The target was a twitching motility protein from Formicidae, possibly a single domain of it: MSKEIETKIVVSAELRKLLIEQSTAIATLKRVLINFKKLPKTNQTLPKITGRLTNLEDQWKTCQALHVRILQTVTAEEEKTIPYLVEEEFFTAEDAYLEAADYIRDEIG

The starting binder was a nanobody (VHH), numbered here sequentially along its chain: QVQLQESGGGLVQAGGSLRLSCAASGSISSISLMTWYRQAPGKQREWVATMLSNGGTTYASSVEGRFTLSRDNAKNTVYLQMNSLKPEDTAVYYCNLQQRRSRYWGQGTQVTVSS

A model of the two together, with the target as the first chain:
């Protein structure tokens, strides 16, 4: 078994902190829909649905702001190699946001 | 494959305006992030502004209020309107397009602001 398969990317301390913050923010964003679906139908009142949607929007704004800070910080070499950018994690987060927003808005209906 | 062509740079007196264009050609996907960077002689590349995929914009504090991003989807072009230009805005301006699975850079366009 070779450690080269799990190669760690070496990045600046500032970029590493931002990537960790973004990973946490994206995980929180993805949990919004999961947690919404756990609400019993009797608890899906307009104020609660609206509150969950507001929280989703706030989490998405946080993800967007962190993405821009990552773009500010990344060097040319890091841009080509870090998994966050290479694997398109921001666009995957956007897909998760859109899915959650569509679902929660439909429940207001 | 996408090619980016910056244009609109030039020489302008302080207080003047320029509009930079970044025209994209080739296989353009629907979701794109467009970022302008600049690099002055002897300095590191500086982030200027980003247009997010939903059309939202964000700017460096040094240019906020003076620079404005806009886009024309029919022409696949993003514009950077630069007003109230200062000598410290002198730099080569580069556009960057980030799409799923790819990132592209333009060749740069020179902006020179004389005092």
């Amino acid at each position: 078994m070779s450690k080269e398969i799990e190669t760690k990317i070496v990045v600046s301390a500032e970029l590493r902190k931002l990537l960790i913050e973004q990973s946490t923010a994206i995980a929180t964003l993805k949990r919004v829909l999961i947690n919404f679906k756990k609400l019993p139908k009797t608890n899906q009142t307009l104020p609660k649905i609206t509150g969950r949607l507001t929280n989703l929007e706030d989490q998405w704004k946080t993800c967007q702001a962190l993405h821009v800070r990552i773009l500010q910080t990344v060097t040319a070499e890091e841009e080509k190699t870090i998994p966050y950018l290479v694997e398109e994690e921001f666009f995957t987060a956007e897909d998760a946001y859109l899915e959650a927003a569509d679902y929660i808005r439909d429940e207001i209906g | 494959q996408v090619q980016l062509q910056e244009s609109g740079g030039g020489l302008v007196q302080a207080g003047g305006s320029l509009r930079l264009s970044c025209a994209a050609s080739g296989s353009i996907s629907s979701i794109s992030l467009m970022t302008w960077y600049r690099q002055a002689p002897g300095k590191q590349r500086e982030w200027v502004a980003t247009m997010l995929s939903n059309g939202g914009t964000t700017y460096a504090s040094s240019v906020e209020g003076r620079f404005t991003l806009s886009r024309d989807n029919a022409k696949n072009t993003v514009y950077l309107q630069m007003n109230s230009l200062k000598p410290e805005d002198t730099a080569v301006y580069y556009c960057n397009l980030q799409q799923r699975r790819s990132r592209y850079w333009g060749q740069g366009t020179q902006v020179t602001v004389s005092s």

The site was mostly helical, with an exposed nonpolar stretch (Val68, Leu71, Phe90, Phe91) flanked by acidic residues (Glu79, Glu88, Glu94, Asp95). The nanobody met it with all three CDR loops and part of its framework. Nothing was measured in a laboratory: every structure was computed, and every effect was called from the predicted interface.

Trial 1 paired p.Asn96Gln with p.Ser102Pro in CDR3, and the direction of predicted binding was downward. Asn96 had only grazed the target's Glu79, and Ser102 its Glu88, yet the variant could not be placed reliably on the target. Proline may have constrained the loop, but the two effects could not be separated.

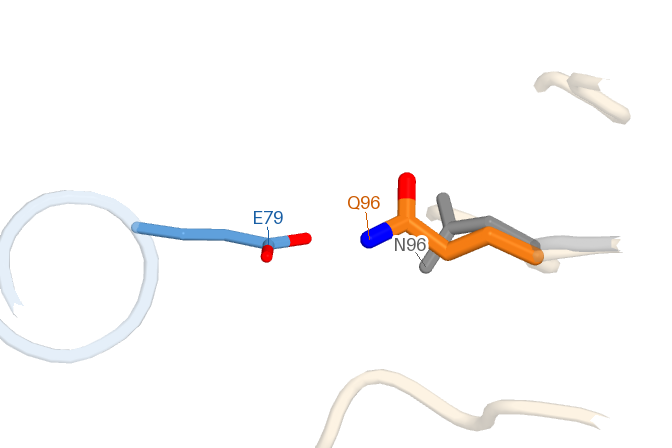
The p.Asn96Gln substitution is laid onto the earlier design's pose near target Glu79, with the old side chain gray, the new one orange and target residues blue. Each close-up shows one of several predicted models, with close polar atoms joined by dashes; some don't hold up in repeat predictions, and the text doesn't count them.

As a result of p.Ser102Gly in trial 2, predicted affinity was gained. Where serine had brushed the target's Glu88, glycine hydrogen-bonded to it through the backbone, although binder Arg103 stopped resting on target Leu85. Glycine's flexibility may have let CDR3 turn its backbone toward the acid. This variant became the running best.

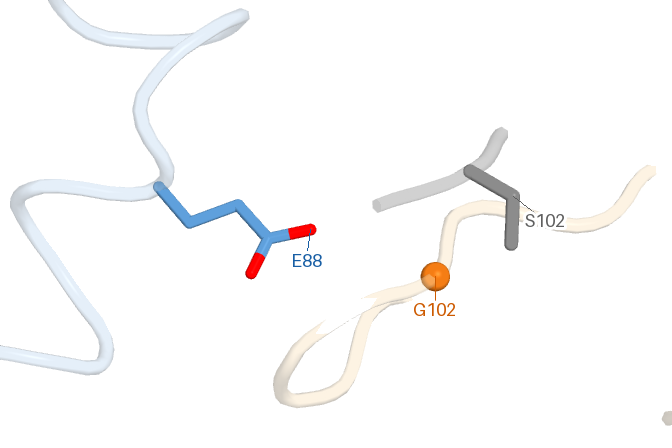
The p.Ser102Gly substitution is shown with target Glu88.

Under p.Gln98Phe in trial 3, modelled affinity went down. This CDR3 glutamine had lain against the target's Phe91. Phenylalanine kept that contact and added His67 and Leu85, while binder Leu33 also met His67. The extra packing did not account for the decline, and Gln98 stayed.

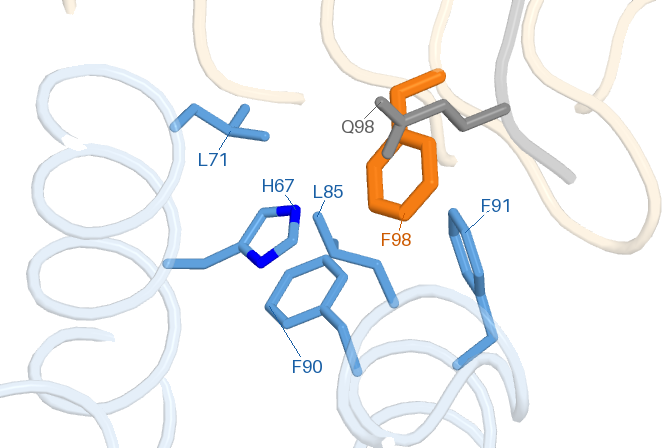
The p.Gln98Phe substitution is shown with target His67, Leu71, Leu85, Phe90 and Phe91.

Trial 4 placed p.Gly56Ser in CDR2, and predicted affinity increased relative to the running best. Neither residue made a lasting contact with the target, but nearby binder Leu52 gained packing against target Gln64. Serine may have acted indirectly by steadying the loop, and it was carried forward.

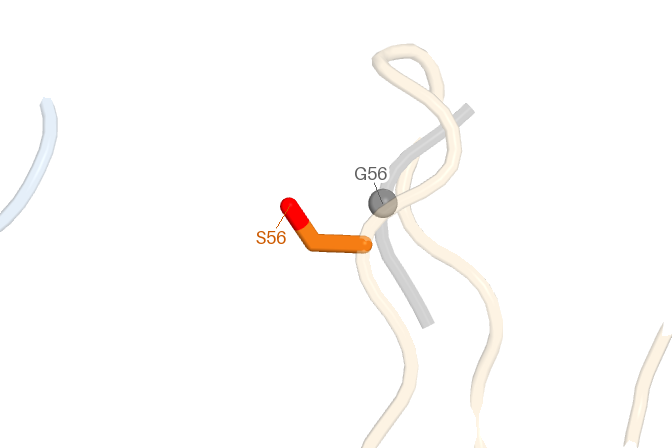
The p.Gly56Ser substitution is shown with no target residue near enough to draw.

The change in trial 5 was p.Leu52Asn, and the outcome for predicted binding was a decline. This CDR2 leucine had packed against the target's Gln64 and Val68, whereas asparagine held no persistent contact. A polar amide was probably a poor cover for that partly nonpolar surface, and leucine remained.

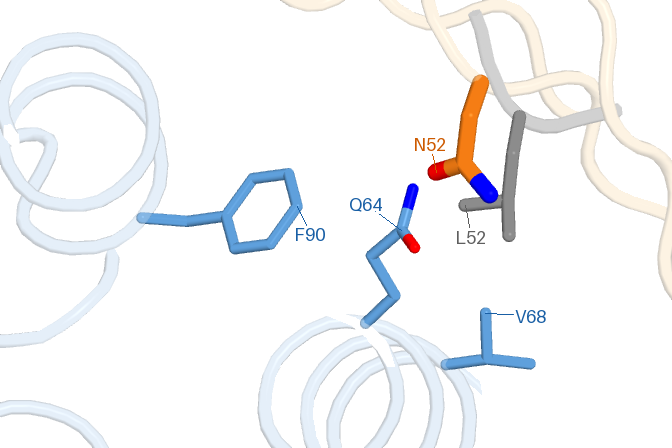
The p.Leu52Asn substitution is shown with target Gln64, Val68 and Phe90.

Following p.Thr50Ile in trial 6, computed affinity decreased sharply. Thr50, in CDR2, had lightly touched the target's Val68 and Leu71, and with isoleucine no dependable pose emerged. Those nonpolar neighbours may have left too little room for a larger side chain. Threonine was kept.

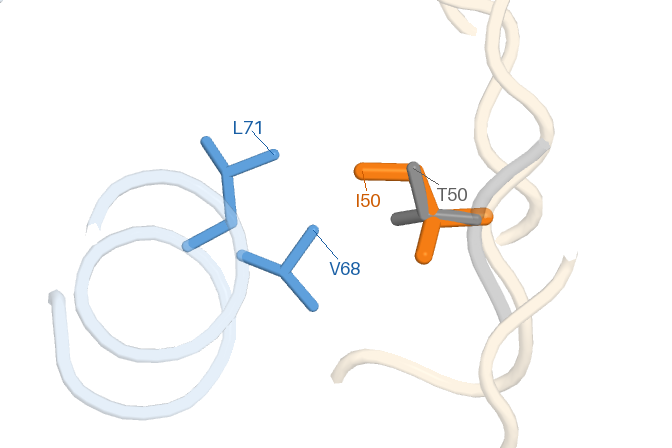
The p.Thr50Ile substitution is laid onto the earlier design's pose beside target Val68 and Leu71.

For p.Thr35Val with p.Arg103Asp in trial 7, predicted binding moved downward. In CDR1, valine skimmed the target's Leu71 just as threonine had. In CDR3, Arg103 had hydrogen-bonded to the backbone of target Glu79 and Leu85 and leaned on Leu85, whereas aspartate put a negative charge close to Glu79. Binder Gln98 also lost a hydrogen bond to target His67. Repulsion was a plausible cause, though neither substitution was tested alone, and both were dropped.

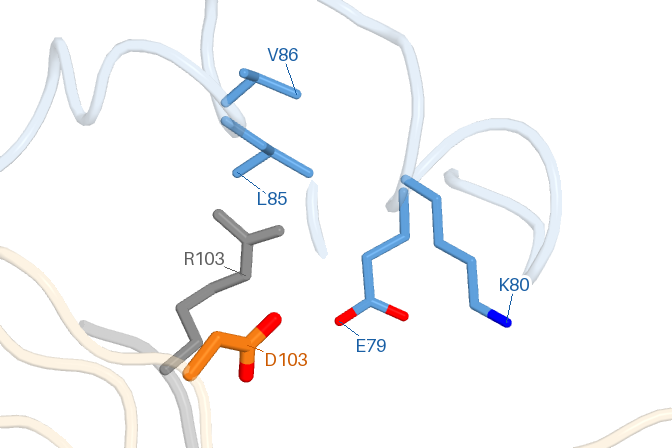
The p.Arg103Asp substitution is shown with target Glu79, Lys80, Leu85 and Val86.

With p.Thr58Ser in trial 8, the prediction was for a gain in affinity. Removing a methyl group from this CDR2 residue reduced its packing on the target's Val68 to a light touch, so the contacts offered no clear reason for the gain. Ser58 joined the running best.

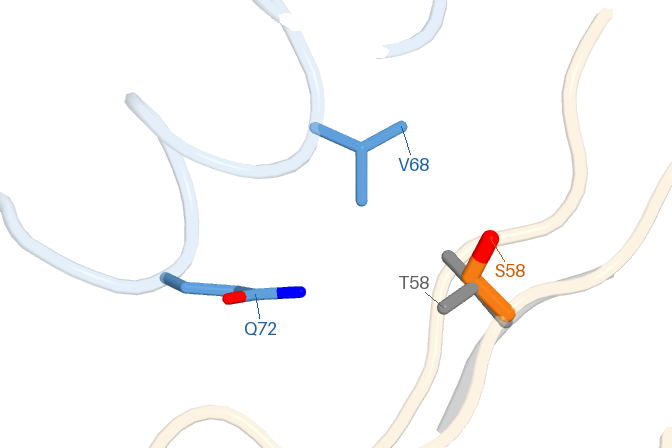
The p.Thr58Ser substitution is shown with target Val68 and Gln72.

Trial 9 revisited p.Leu52Asn, now alongside Ser58, and under it modelled affinity went down. Leucine had rested against the target's Gln64, while asparagine only grazed Gln64 and Val68. The position again seemed to need more nonpolar bulk, and the running best stood.

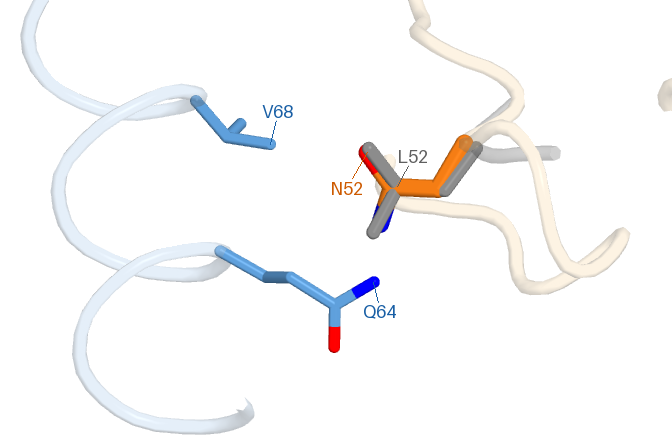
The p.Leu52Asn substitution is shown with target Gln64 and Val68.

The variant in trial 10 carried p.Arg103Ile, and its predicted affinity decreased relative to the running best. Arginine had formed a salt bridge with the target's Glu79 and a hydrogen bond to the backbone of Leu85. Isoleucine could make neither and found no stable partner. New packing of binder Ile31 on target Leu98, and of binder Thr50 on target Val68, apparently did not compensate, so arginine stayed.

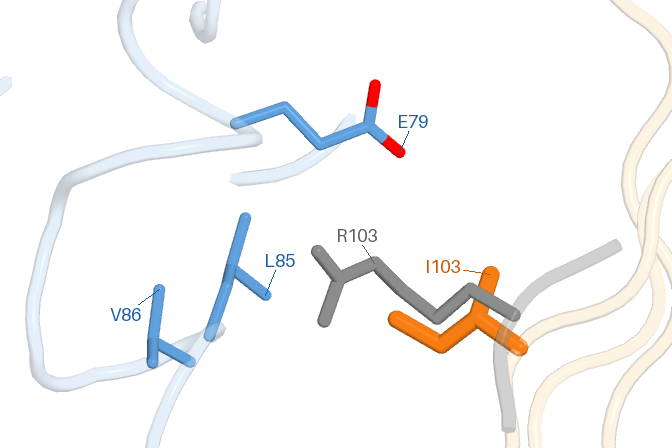
The p.Arg103Ile substitution is shown with target Glu79, Leu85 and Val86.

Two changes were made in trial 11, p.Ser32Arg in CDR1 and p.Leu52Phe in CDR2, and the outcome for predicted binding was an improvement. Ser32 had held no steady contact. Arginine lay against the target's Phe91, hydrogen-bonded to its backbone and formed salt bridges with Glu94 and Asp95, using both its nonpolar stem and its charged tip. Phe52 extended leucine's packing on target Gln64 to Val68 and Phe90.

Elsewhere, binder Arg100 gained a salt bridge with target Glu88 and a hydrogen bond to Thr92, while binder Leu33 and Arg45 lost their packing on target Phe90 and Ala76, respectively. Both substitutions were carried forward, with the credit undivided.

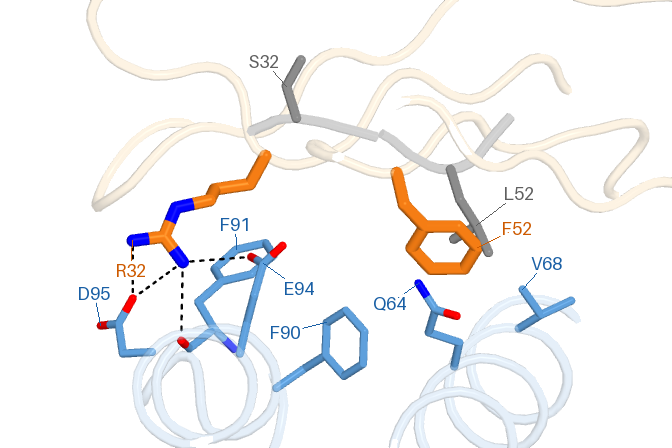
The p.Leu52Phe and p.Ser32Arg substitutions are shown with target Gln64, Val68, Phe90, Phe91, Glu94 and Asp95.

Following p.Arg103Lys in trial 12, computed affinity increased over the running best. Both side chains formed a salt bridge with the target's Glu79, so the contacts left lysine's advantage unexplained. The results at this position were consistent with a need for positive charge, and lysine was adopted.

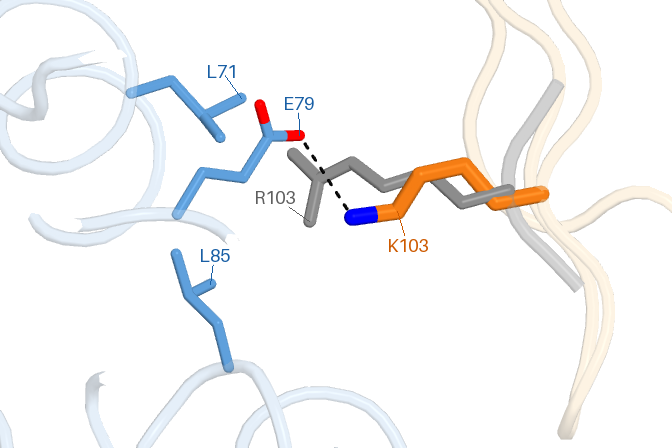
The p.Arg103Lys substitution is shown with target Leu71, Glu79 and Leu85.

For p.Arg100Val in trial 13, the direction of predicted binding was downward. This CDR3 arginine had packed on the target's Glu88 and Phe91, paired its charge with Glu88 and Asp95, and hydrogen-bonded to Thr92. Valine, short and uncharged, merely brushed Glu88 and Phe91. New packing of framework Trp47 on target Leu71 seemed a poor exchange, and Arg100 was retained.

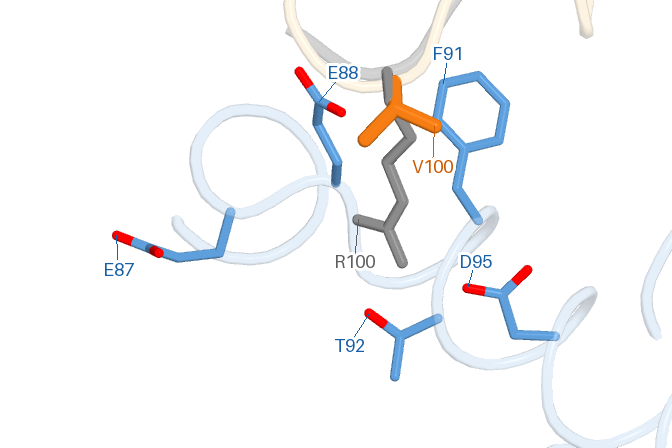
The p.Arg100Val substitution is shown with target Glu87, Glu88, Phe91, Thr92 and Asp95.

As a result of p.Arg32Ile with p.Asn54His in trial 14, a large amount of predicted affinity was lost. Isoleucine gave up arginine's hydrogen bond and salt bridges and scarcely reached the target's Phe91. In CDR2, His54 packed on target Tyr97, whereas asparagine had skimmed Trp60 and Gln64. Binder Ile31 gained packing on target Phe91, Glu94 and Leu98, but binder Arg100 lost its salt bridge with Glu88. The missing charge pairs were a likely cause, though histidine's share was unknown. Neither substitution was kept.

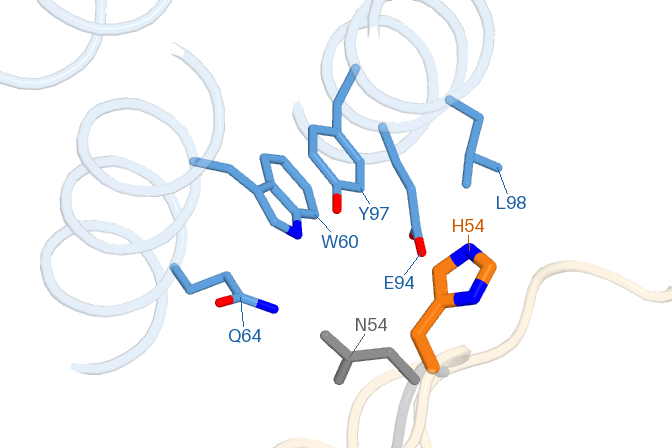
The p.Asn54His substitution is shown with target Trp60, Gln64, Glu94, Tyr97 and Leu98.

Under p.Arg32Thr alone in trial 15, modelled affinity went down steeply. Threonine kept none of arginine's contacts with the target's Phe91, Glu94 and Asp95. Binder Ser53 also lost its hydrogen bond to Glu94, and Arg100 its salt bridge with Glu88, although Ile31 gained packing on Phe91 and Arg100 a hydrogen bond to its backbone. This suggested that Arg32 both anchored CDR1 and helped position the other loops, and it stayed.

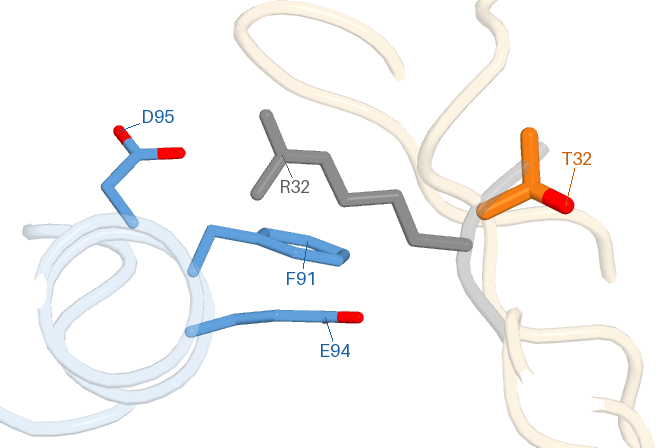
The p.Arg32Thr substitution is shown with target Phe91, Glu94 and Asp95.

Trial 16 placed p.Arg101Gln in CDR3, and predicted affinity decreased relative to the running best. Arg101 had hydrogen-bonded to the target's Glu88 through its own backbone, and glutamine made no lasting contact. Since glutamine has the same backbone, the side chain may have mattered through loop shape or attraction to the acidic surface. Arginine remained.

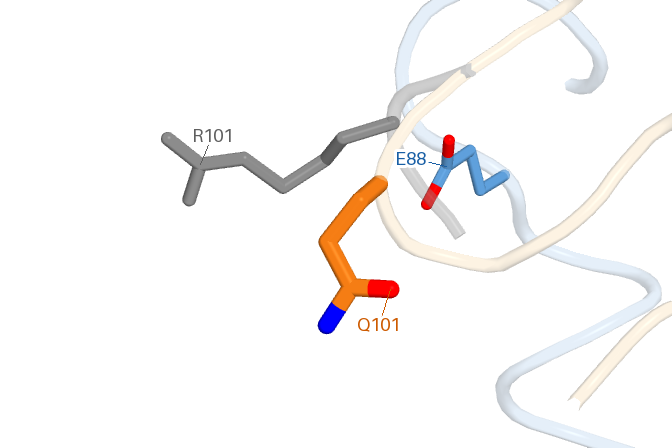
The p.Arg101Gln substitution is shown with target Glu88.

The change in trial 17 was p.Phe52Asn, and the outcome for predicted binding was a large decline. The ring had covered the target's Gln64, Val68 and Phe90, while asparagine just touched the first two. Binder Arg32 also lost its hydrogen bond to the backbone of target Phe91, and Arg100 its salt bridge with Glu88. Packing here thus appeared to support polar contacts elsewhere, and phenylalanine was kept.

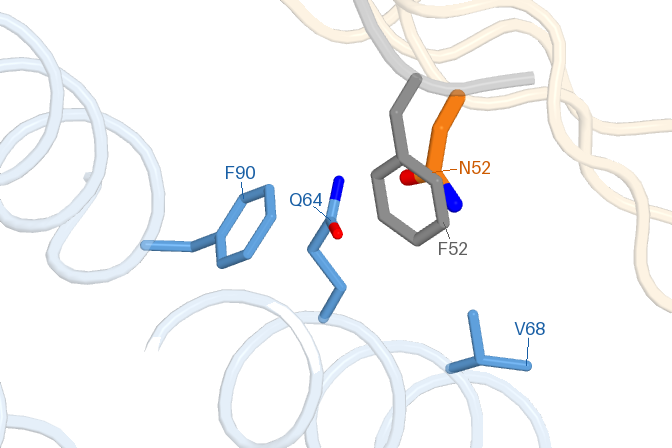
The p.Phe52Asn substitution is shown with target Gln64, Val68 and Phe90.

The overall best came from trial 12 and carried p.Ser32Arg, p.Leu52Phe, p.Gly56Ser, p.Thr58Ser, p.Ser102Gly and p.Arg103Lys. Its interface was modelled with confidence, and it was predicted to bind far better than the starting design.

Its sequence was: QVQLQESGGGLVQAGGSLRLSCAASGSISSIRLMTWYRQAPGKQREWVATMFSNGSTSYASSVEGRFTLSRDNAKNTVYLQMNSLKPEDTAVYYCNLQQRRGKYWGQGTQVTVSS

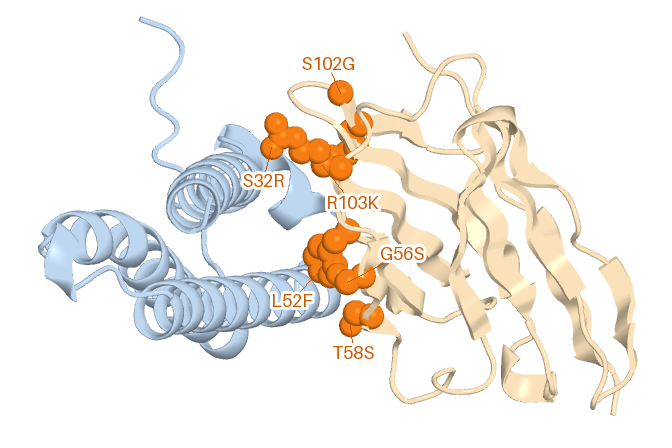
The whole final complex is shown with the target pale blue, the binder pale orange and the side chains that differ from the start as orange spheres.

The predictions favored long, positively charged binder side chains facing the target's acids: Arg32 at Glu94 and Asp95, Arg100 at Glu88 and Asp95, and Lys103 at Glu79, which framework Arg45 also paired with. The stems of Arg32 and Arg100 covered target Phe91 together with binder Leu33 and Gln98, and Arg101 and Gly102 suited the CDR3 stretch beside Glu88. Over target Gln64, Val68 and Phe90, the models preferred a large nonpolar residue at binder position 52, with Trp47 and the small Thr50 and Ser58 around Val68. Serine was also favored at 56, away from the target.

The predictions argued against removing the positive charge at binder positions 32, 100, 101 or 103, against asparagine at 52, and against the added bulk of isoleucine at 50 or phenylalanine at 98. Aspartate at 103 and proline at 102 were also suspect, though each was tried only as part of a pair.